Editing an antibody Fv against molybdopterin converting factor

The target, molybdopterin converting factor: MEIQIISFGKISEFIAHQKLEISDISNTDELKAYLETSFPLLSNMKYKLSLNKDIVQENTAISNQDTVGIMPPFSGG

The starting Fv: VH: EVQLQQSGAELVKPGASVKLSCTASGFPLIFFTMHWVKQRPEKGLEWIGRIGPKSGETKYDPKFQDKATITADTSSNTAYLQLSSLTSEDTAVYYCAGGPGIVIDYWGQGTTLTVSS VL: DIQMTQSPASLSASVGETVTITCRASGNIYGLLAWYQQKQGKSPQLLVYNAAYLADGVPSRFSGSGSGTQYSLKINSLQPEDFGSYYCQHYQRTPWTFGGGTKLEIK

Binder residues carry H: (heavy) or L: (light), numbered sequentially along each chain; unprefixed residues are the target's. CDR-H2 faces acidic Asp24 and Glu30, while CDR-H3 rests on the helical residues Thr37 and Ser38. The light chain covers hydrophobic Phe39, Pro40 and Leu41, along with Ala16, Gln18 and Glu21.

All structures and binding effects here are model predictions, not experimental findings. Each candidate is built from and compared with the baseline, the best design so far.

1. H:G52T + L:L32R + L:Y49H changes a glycine grazing Ser23 and Asp24, a leucine against Phe39 and a tyrosine against Pro40. True or false: this favors binding? Prediction: False; it strongly disfavors binding. No reliable pose emerges. Arginine's charge may suit the hydrophobic patch poorly.

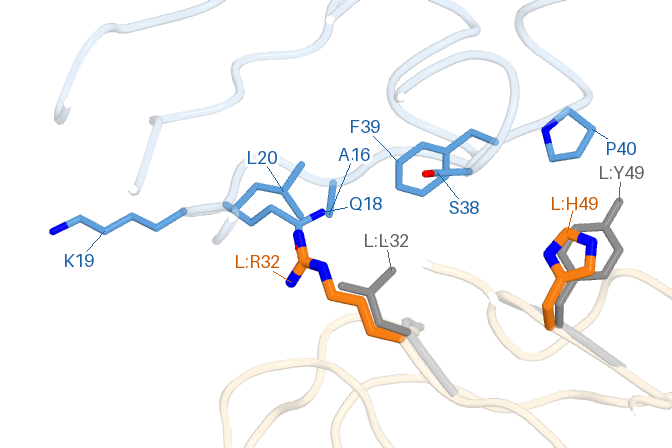
L:L32R + L:Y49H overlaid on the baseline pose near Phe39 and Pro40, with old side chains gray, new ones orange and target residues blue. Here and below, any dashes link polar atoms that lie close in one sampled model; the description keeps to bonds found in a majority of the models.

2. H:P53N + H:S55E replaces a proline brushing Asp24 and a serine hydrogen-bonded to it. Is this likely to hurt the interaction? Prediction: Yes, badly. The binder's placement becomes uncertain, perhaps because glutamate repels Asp24.

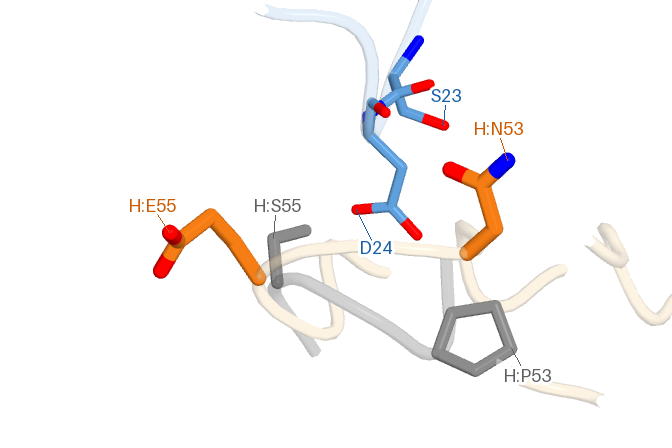
H:P53N + H:S55E overlaid on the baseline pose beside Ser23 and Asp24.

3. H:F32M + H:G52E + L:R93K alters marginal contacts: H:Phe32 with Asp24, H:Gly52 with Ser23 and Asp24, and L:Arg93 with Glu21. What happens to target engagement? Prediction: Probably much weaker engagement. There is no dependable pose, but glutamate could bring unwelcome bulk and charge beside Asp24.

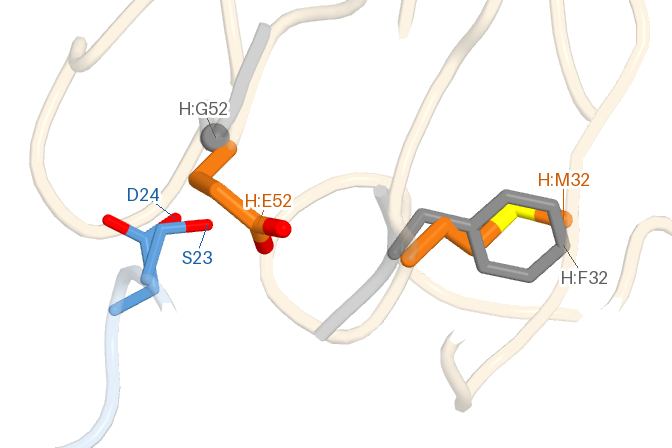
H:F32M + H:G52E superimposed on the baseline near Ser23 and Asp24.

4. H:P53T + H:S55Y swaps the proline skimming Asp24 and the serine bonded to it. True or false: this favors binding? Prediction: True, and it becomes the baseline. Both new residues hydrogen-bond to Asp24 through their backbones. H:Tyr55 also lies across Asp24, Ile25, Ser26 and Glu30, hydrogen-bonding to the last two, and H:Thr33 gains a bond to Ser23. A broad ring with a polar tip plausibly suits this surface, though threonine may share the credit.

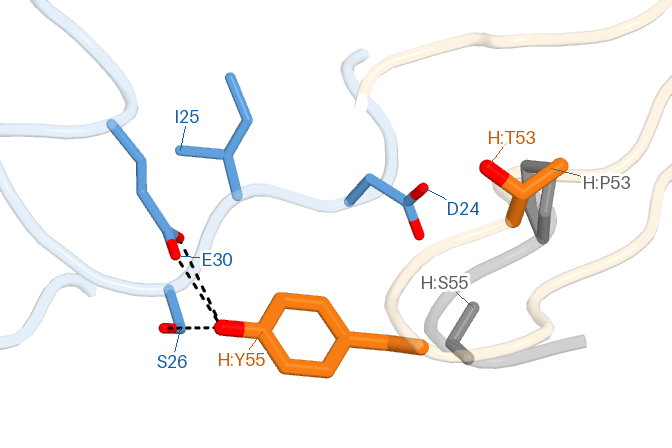
H:P53T + H:S55Y with Asp24, Ile25, Ser26 and Glu30.

5. L:L32Q + L:Y49F + L:T94W changes the residues against Phe39 and Pro40, plus a threonine hydrogen-bonded to Glu21. Would the interaction suffer? Prediction: Yes, severely. No convincing pose remains. Glutamine may cover Phe39 poorly, and tryptophan lacks threonine's small hydroxyl for Glu21.

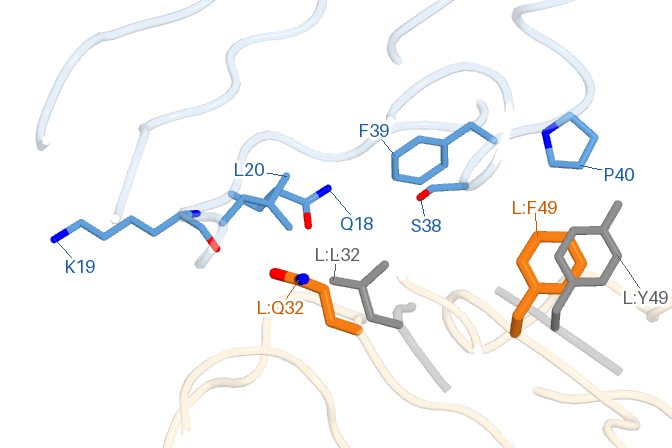
L:L32Q + L:Y49F near Ser38, Phe39 and Pro40.

6. L:Y30I + L:Y49D + L:N50G removes a ring against Ala16 and Gln18, another against Pro40, and an asparagine that touches Phe39 and bonds to Ser38's backbone. How does engagement respond? Prediction: It probably weakens sharply. The complex is unresolved; lost aromatic packing and a lost hydrogen bond are plausible causes.

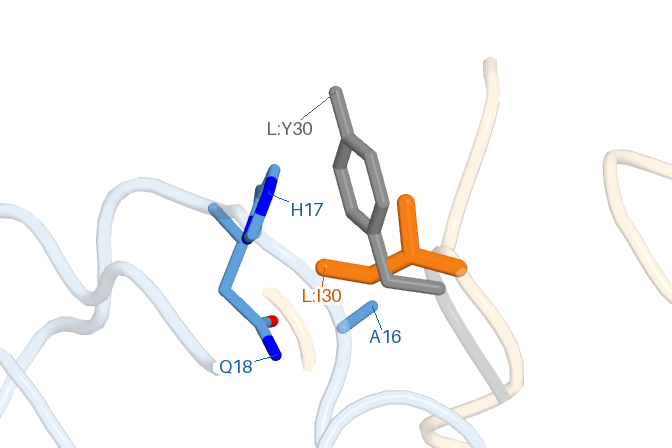
L:Y30I overlaid on the baseline pose beside Ala16, His17 and Gln18.

7. H:P100T + H:I102M + L:Q92W replaces a proline on Thr37, an isoleucine on Tyr34 and Ser38, and a glutamine bonded to Lys19's backbone. True or false: binding benefits? Prediction: False; it suffers greatly. The Fv finds no clear placement. Tryptophan might crowd the strand that glutamine holds.

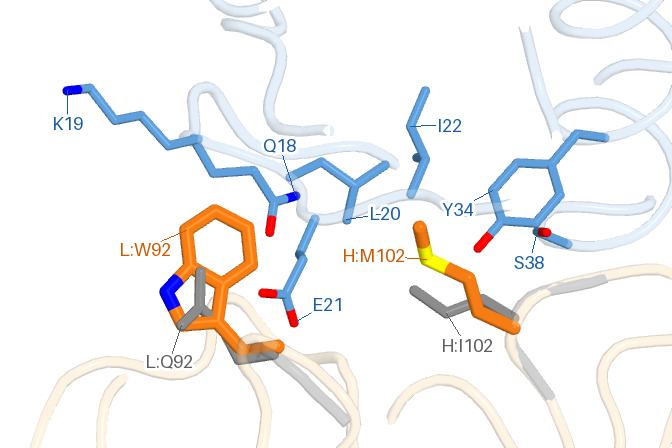
H:I102M + L:Q92W superimposed on the baseline near Lys19, Tyr34 and Ser38.

8. H:G99S + H:P100L + H:I102L edits a glycine without steady contact, the proline on Thr37 and the isoleucine on Tyr34 and Ser38. Is this likely to hurt? Prediction: No, it should help, and all three edits carry forward. H:Ser99 makes no lasting contact, H:Leu100 stays on Thr37, and H:Leu102 additionally reaches Leu20 and Phe39. H:Glu57 gains a hydrogen bond to Met1's backbone, and L:Gln92 one to Gln18. Leucine branches farther out than isoleucine and may fit this hydrophobic cluster better, although no edit is isolated.

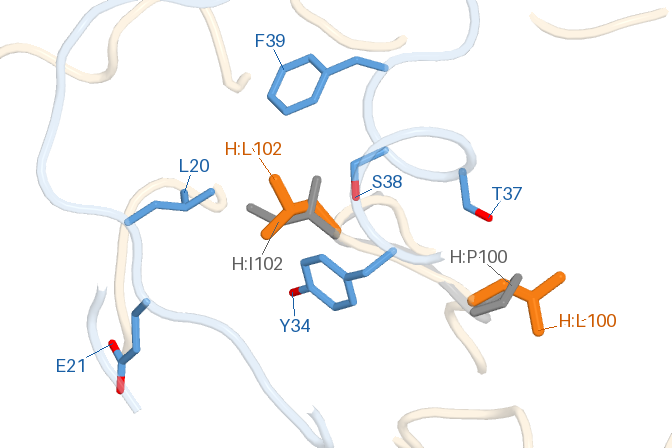
H:P100L + H:I102L with Leu20, Tyr34, Thr37 and Phe39.

9. H:K54R + H:Y55S changes a lysine that touches Asp24 and salt-bridges Glu30, and the tyrosine spanning Asp24, Ile25, Ser26 and Glu30. What follows for engagement? Prediction: Probably weaker engagement. Both new residues hold only Asp24. The H:Glu57 bond to Met1, the H:Lys59 salt bridge to Glu21 and the H:Leu102 contact with Leu20 also disappear. The smaller footprint likely explains the decline.

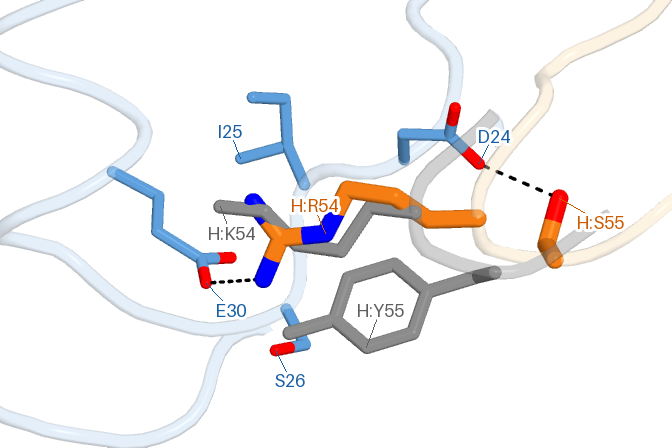
H:K54R + H:Y55S beside Asp24, Ser26 and Glu30.

10. H:R50S + H:K59Y replaces two residues salt-bridged to Glu21. True or false: this favors binding? Prediction: False; it heavily disfavors binding. No trustworthy pose results, suggesting that Glu21 needs positive charge nearby.

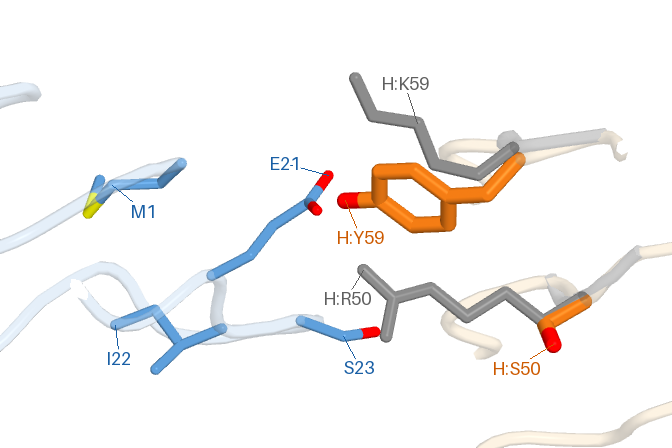
H:R50S + H:K59Y overlaid on the baseline pose around Glu21.

11. H:Y55S + H:L100P + H:L102I restores starting residues in place of the tyrosine reaching Ser26 and Glu30 and the leucines on Thr37 and the hydrophobic cluster. Would this hurt the interaction? Prediction: Yes, it likely does. Proline still meets Thr37, but serine holds only Asp24 and isoleucine only Ser38. Bonds to Met1 and Gln18 go, as does L:Thr94's packing against Glu21. Reduced coverage is the probable cost.

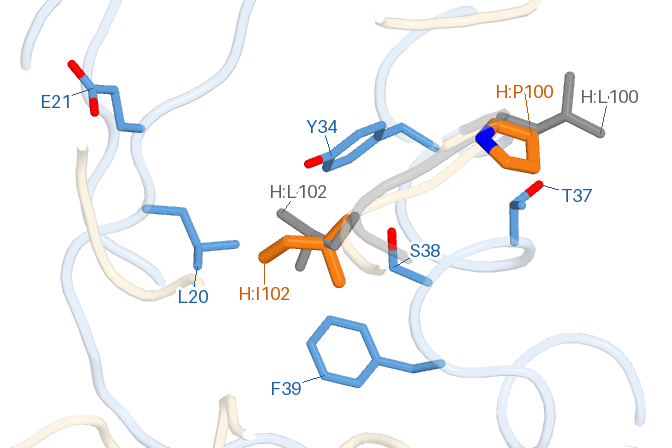
H:L100P + H:L102I with Leu20, Tyr34, Thr37 and Ser38.

12. H:G56F + H:L100D + H:G101Y changes a glycine grazing Asp24, the leucine on Thr37 and a glycine skimming Tyr34, Thr37 and Ser38. What is the consequence for engagement? Prediction: Probably a steep drop. The pose is uncertain. Rings may not fit where glycines approach the target, and aspartate is costly to bury.

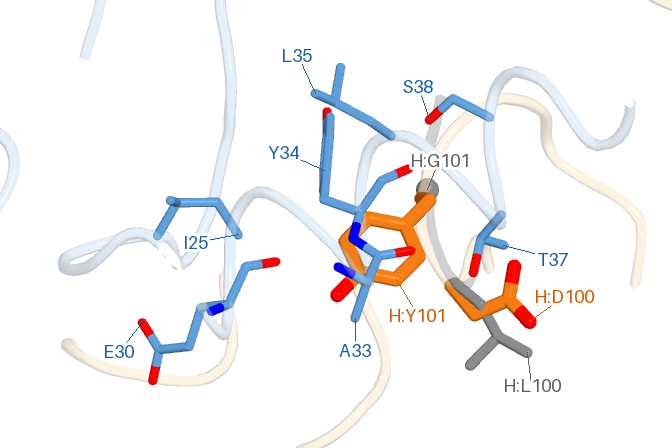
H:L100D + H:G101Y superimposed on the baseline near Tyr34, Thr37 and Ser38.

13. H:Y55R + H:L102I + L:N50D alters the tyrosine bonded to Ser26 and Glu30, the leucine in the hydrophobic cluster and the asparagine bonded to Ser38's backbone. True or false: binding improves? Prediction: False; it becomes far weaker. No arrangement is reliable. Aspartate lacks asparagine's hydrogen-bond donor, and both heavy-chain edits may sacrifice packing.

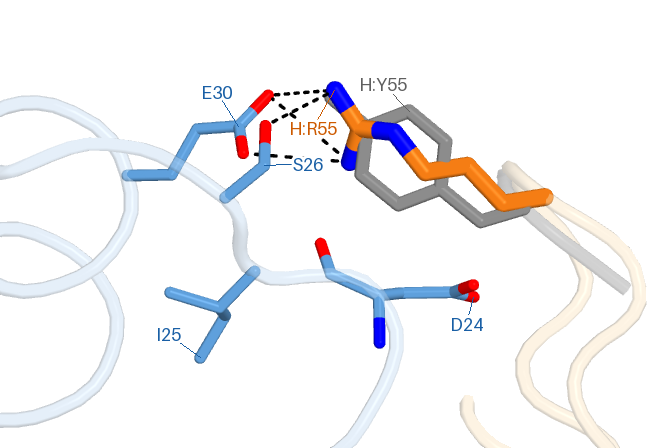
H:Y55R with Asp24, Ile25, Ser26 and Glu30.

14. H:G52E + L:Y30N replaces the glycine brushing Ser23 and Asp24 and the tyrosine against Ala16 and Gln18. Is harm to the interaction likely? Prediction: Yes, a great deal. The binding geometry is unclear. As in candidates 1 and 3, position 52 may lack room for a side chain, though losing the ring could also matter.

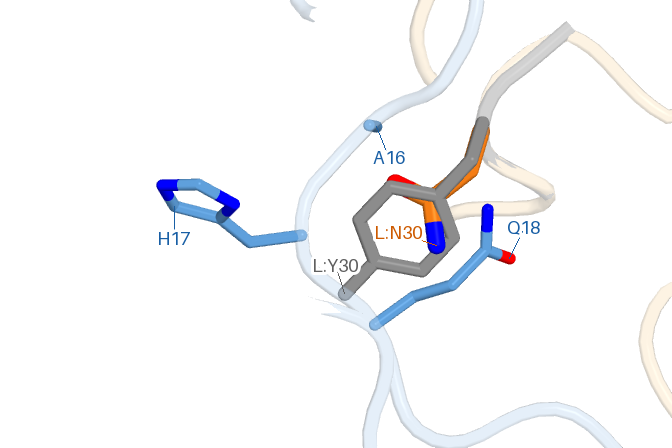
L:Y30N overlaid on the baseline pose near Ala16 and Gln18.

15. H:I30D + H:L102K + L:T94N changes an isoleucine grazing Asp24, the leucine among Leu20, Tyr34 and Phe39, and the threonine bonded to Glu21. How does engagement fare? Prediction: Probably far worse. No credible pose appears. Lysine among hydrophobic groups and aspartate near Asp24 both look unfavorable.

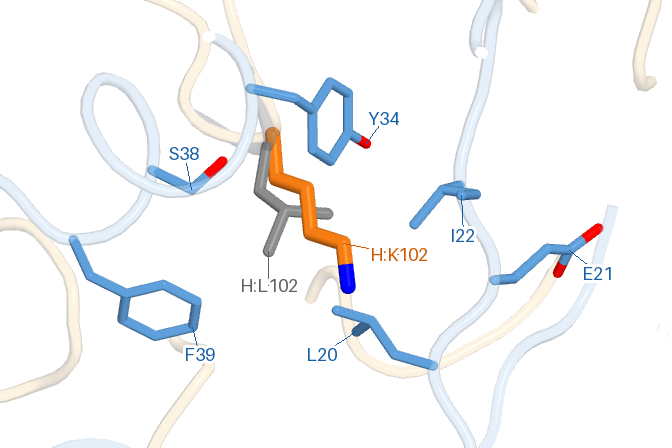
H:L102K superimposed on the baseline near Leu20, Tyr34 and Phe39.

16. H:T53K + H:L102Y replaces the threonine whose backbone bonds to Asp24 and that same leucine. True or false: this favors binding? Prediction: False, by a wide margin. The Fv cannot be placed with confidence. Tyrosine may be too large for leucine's niche, or lysine may disturb CDR-H2.

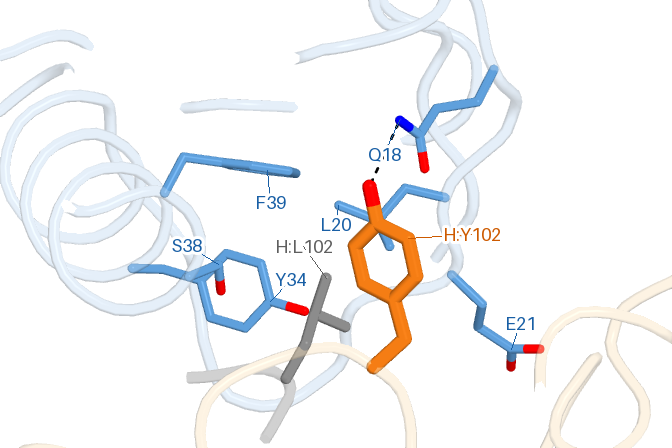
H:L102Y with Leu20, Tyr34, Ser38 and Phe39.

17. H:P28S + H:K54R + H:D105H changes the lysine contacting Asp24 and Glu30, plus two residues without steady target contact. Is this likely to hurt? Prediction: No, it should help, and it becomes the baseline. H:Arg54 keeps the Glu30 salt bridge, leans against that residue and bonds to Asp24's backbone. H:Gly101 gains a backbone bond to Thr37. H:Glu57 trades Met1's backbone for Asp24's despite the nearby like charge, and H:Leu102 loses Phe39. Given candidate 9, arginine may need H:Tyr55 beside it, though H:Ser28 and H:His105, still off the interface, could act indirectly.

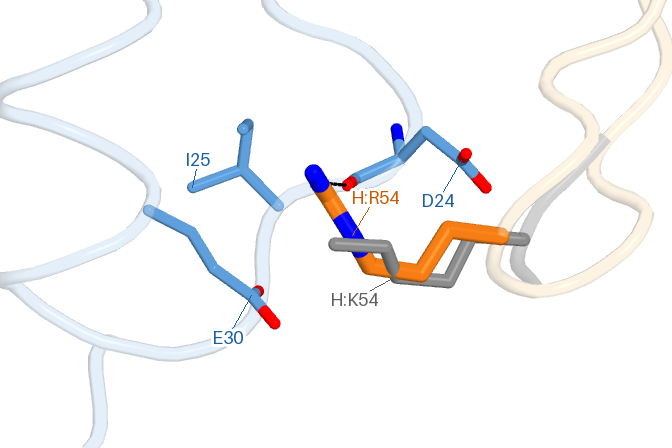
H:K54R beside Asp24, Ile25 and Glu30.

18. H:Y55T + H:L102M + L:Y30H edits the tyrosine reaching Ser26 and Glu30, the leucine on Leu20, Tyr34 and Ser38, and the tyrosine on Ala16 and Gln18. What happens to engagement? Prediction: It probably weakens. Histidine preserves its predecessor's contacts and methionine adds Phe39, but threonine holds only Asp24. H:Arg54 shifts its packing from Glu30 to Asp24, and H:Glu57 leaves Asp24. The reduced CDR-H2 coverage seems the likeliest cause.

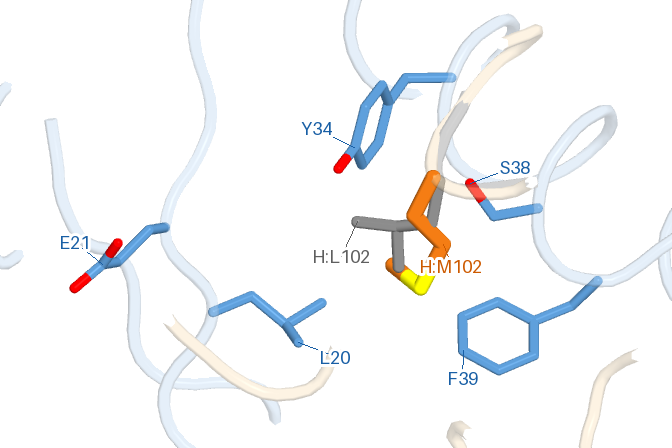
H:L102M with Leu20, Tyr34, Ser38 and Phe39.

The best design is candidate 17, predicted to bind far better than the start. It carries H:P28S + H:P53T + H:K54R + H:S55Y + H:G99S + H:P100L + H:I102L + H:D105H.

Its sequence: VH: EVQLQQSGAELVKPGASVKLSCTASGFSLIFFTMHWVKQRPEKGLEWIGRIGTRYGETKYDPKFQDKATITADTSSNTAYLQLSSLTSEDTAVYYCAGSLGLVIHYWGQGTTLTVSS VL: DIQMTQSPASLSASVGETVTITCRASGNIYGLLAWYQQKQGKSPQLLVYNAAYLADGVPSRFSGSGSGTQYSLKINSLQPEDFGSYYCQHYQRTPWTFGGGTKLEIK

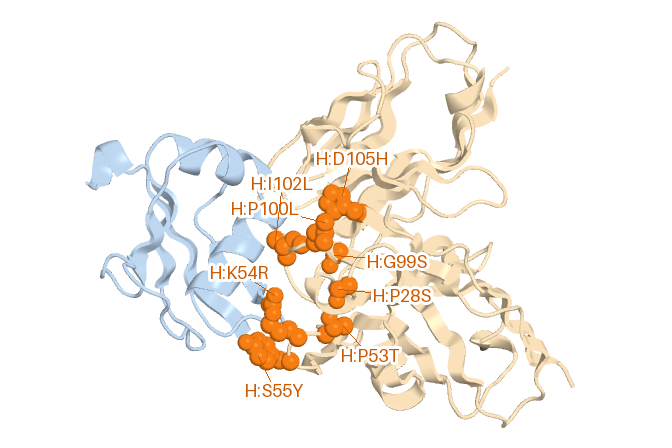
The whole final complex, with the target pale blue, the binder pale orange and side chains that differ from the start as orange spheres.

What does this target want? Every candidate combines edits, so individual preferences are inferences. In CDR-H2, the predictions favor backbone hydrogen bonds from positions 53 to 55 to Asp24, a positive residue at H:54 for Glu30, and tyrosine at H:55 reaching Ser26 and Glu30. In CDR-H3, they favor leucines at H:100 and H:102, against Thr37 and the Leu20 and Tyr34 cluster respectively. Around Glu21, they favor keeping the charges of H:Arg50 and H:Lys59 and the hydroxyl of L:Thr94.

They also favor the original light chain, with L:Tyr30, L:Leu32, L:Tyr49 and L:Tyr53 supplying aromatic or aliphatic packing, and the amides of L:Asn50 and L:Gln92 bonding to the target's backbone. They argue against enlarging the glycines at H:52, H:56 and H:101, shrinking H:Tyr55, adding acids near Asp24, putting a ring at H:102, and placing charge against the hydrophobic surface.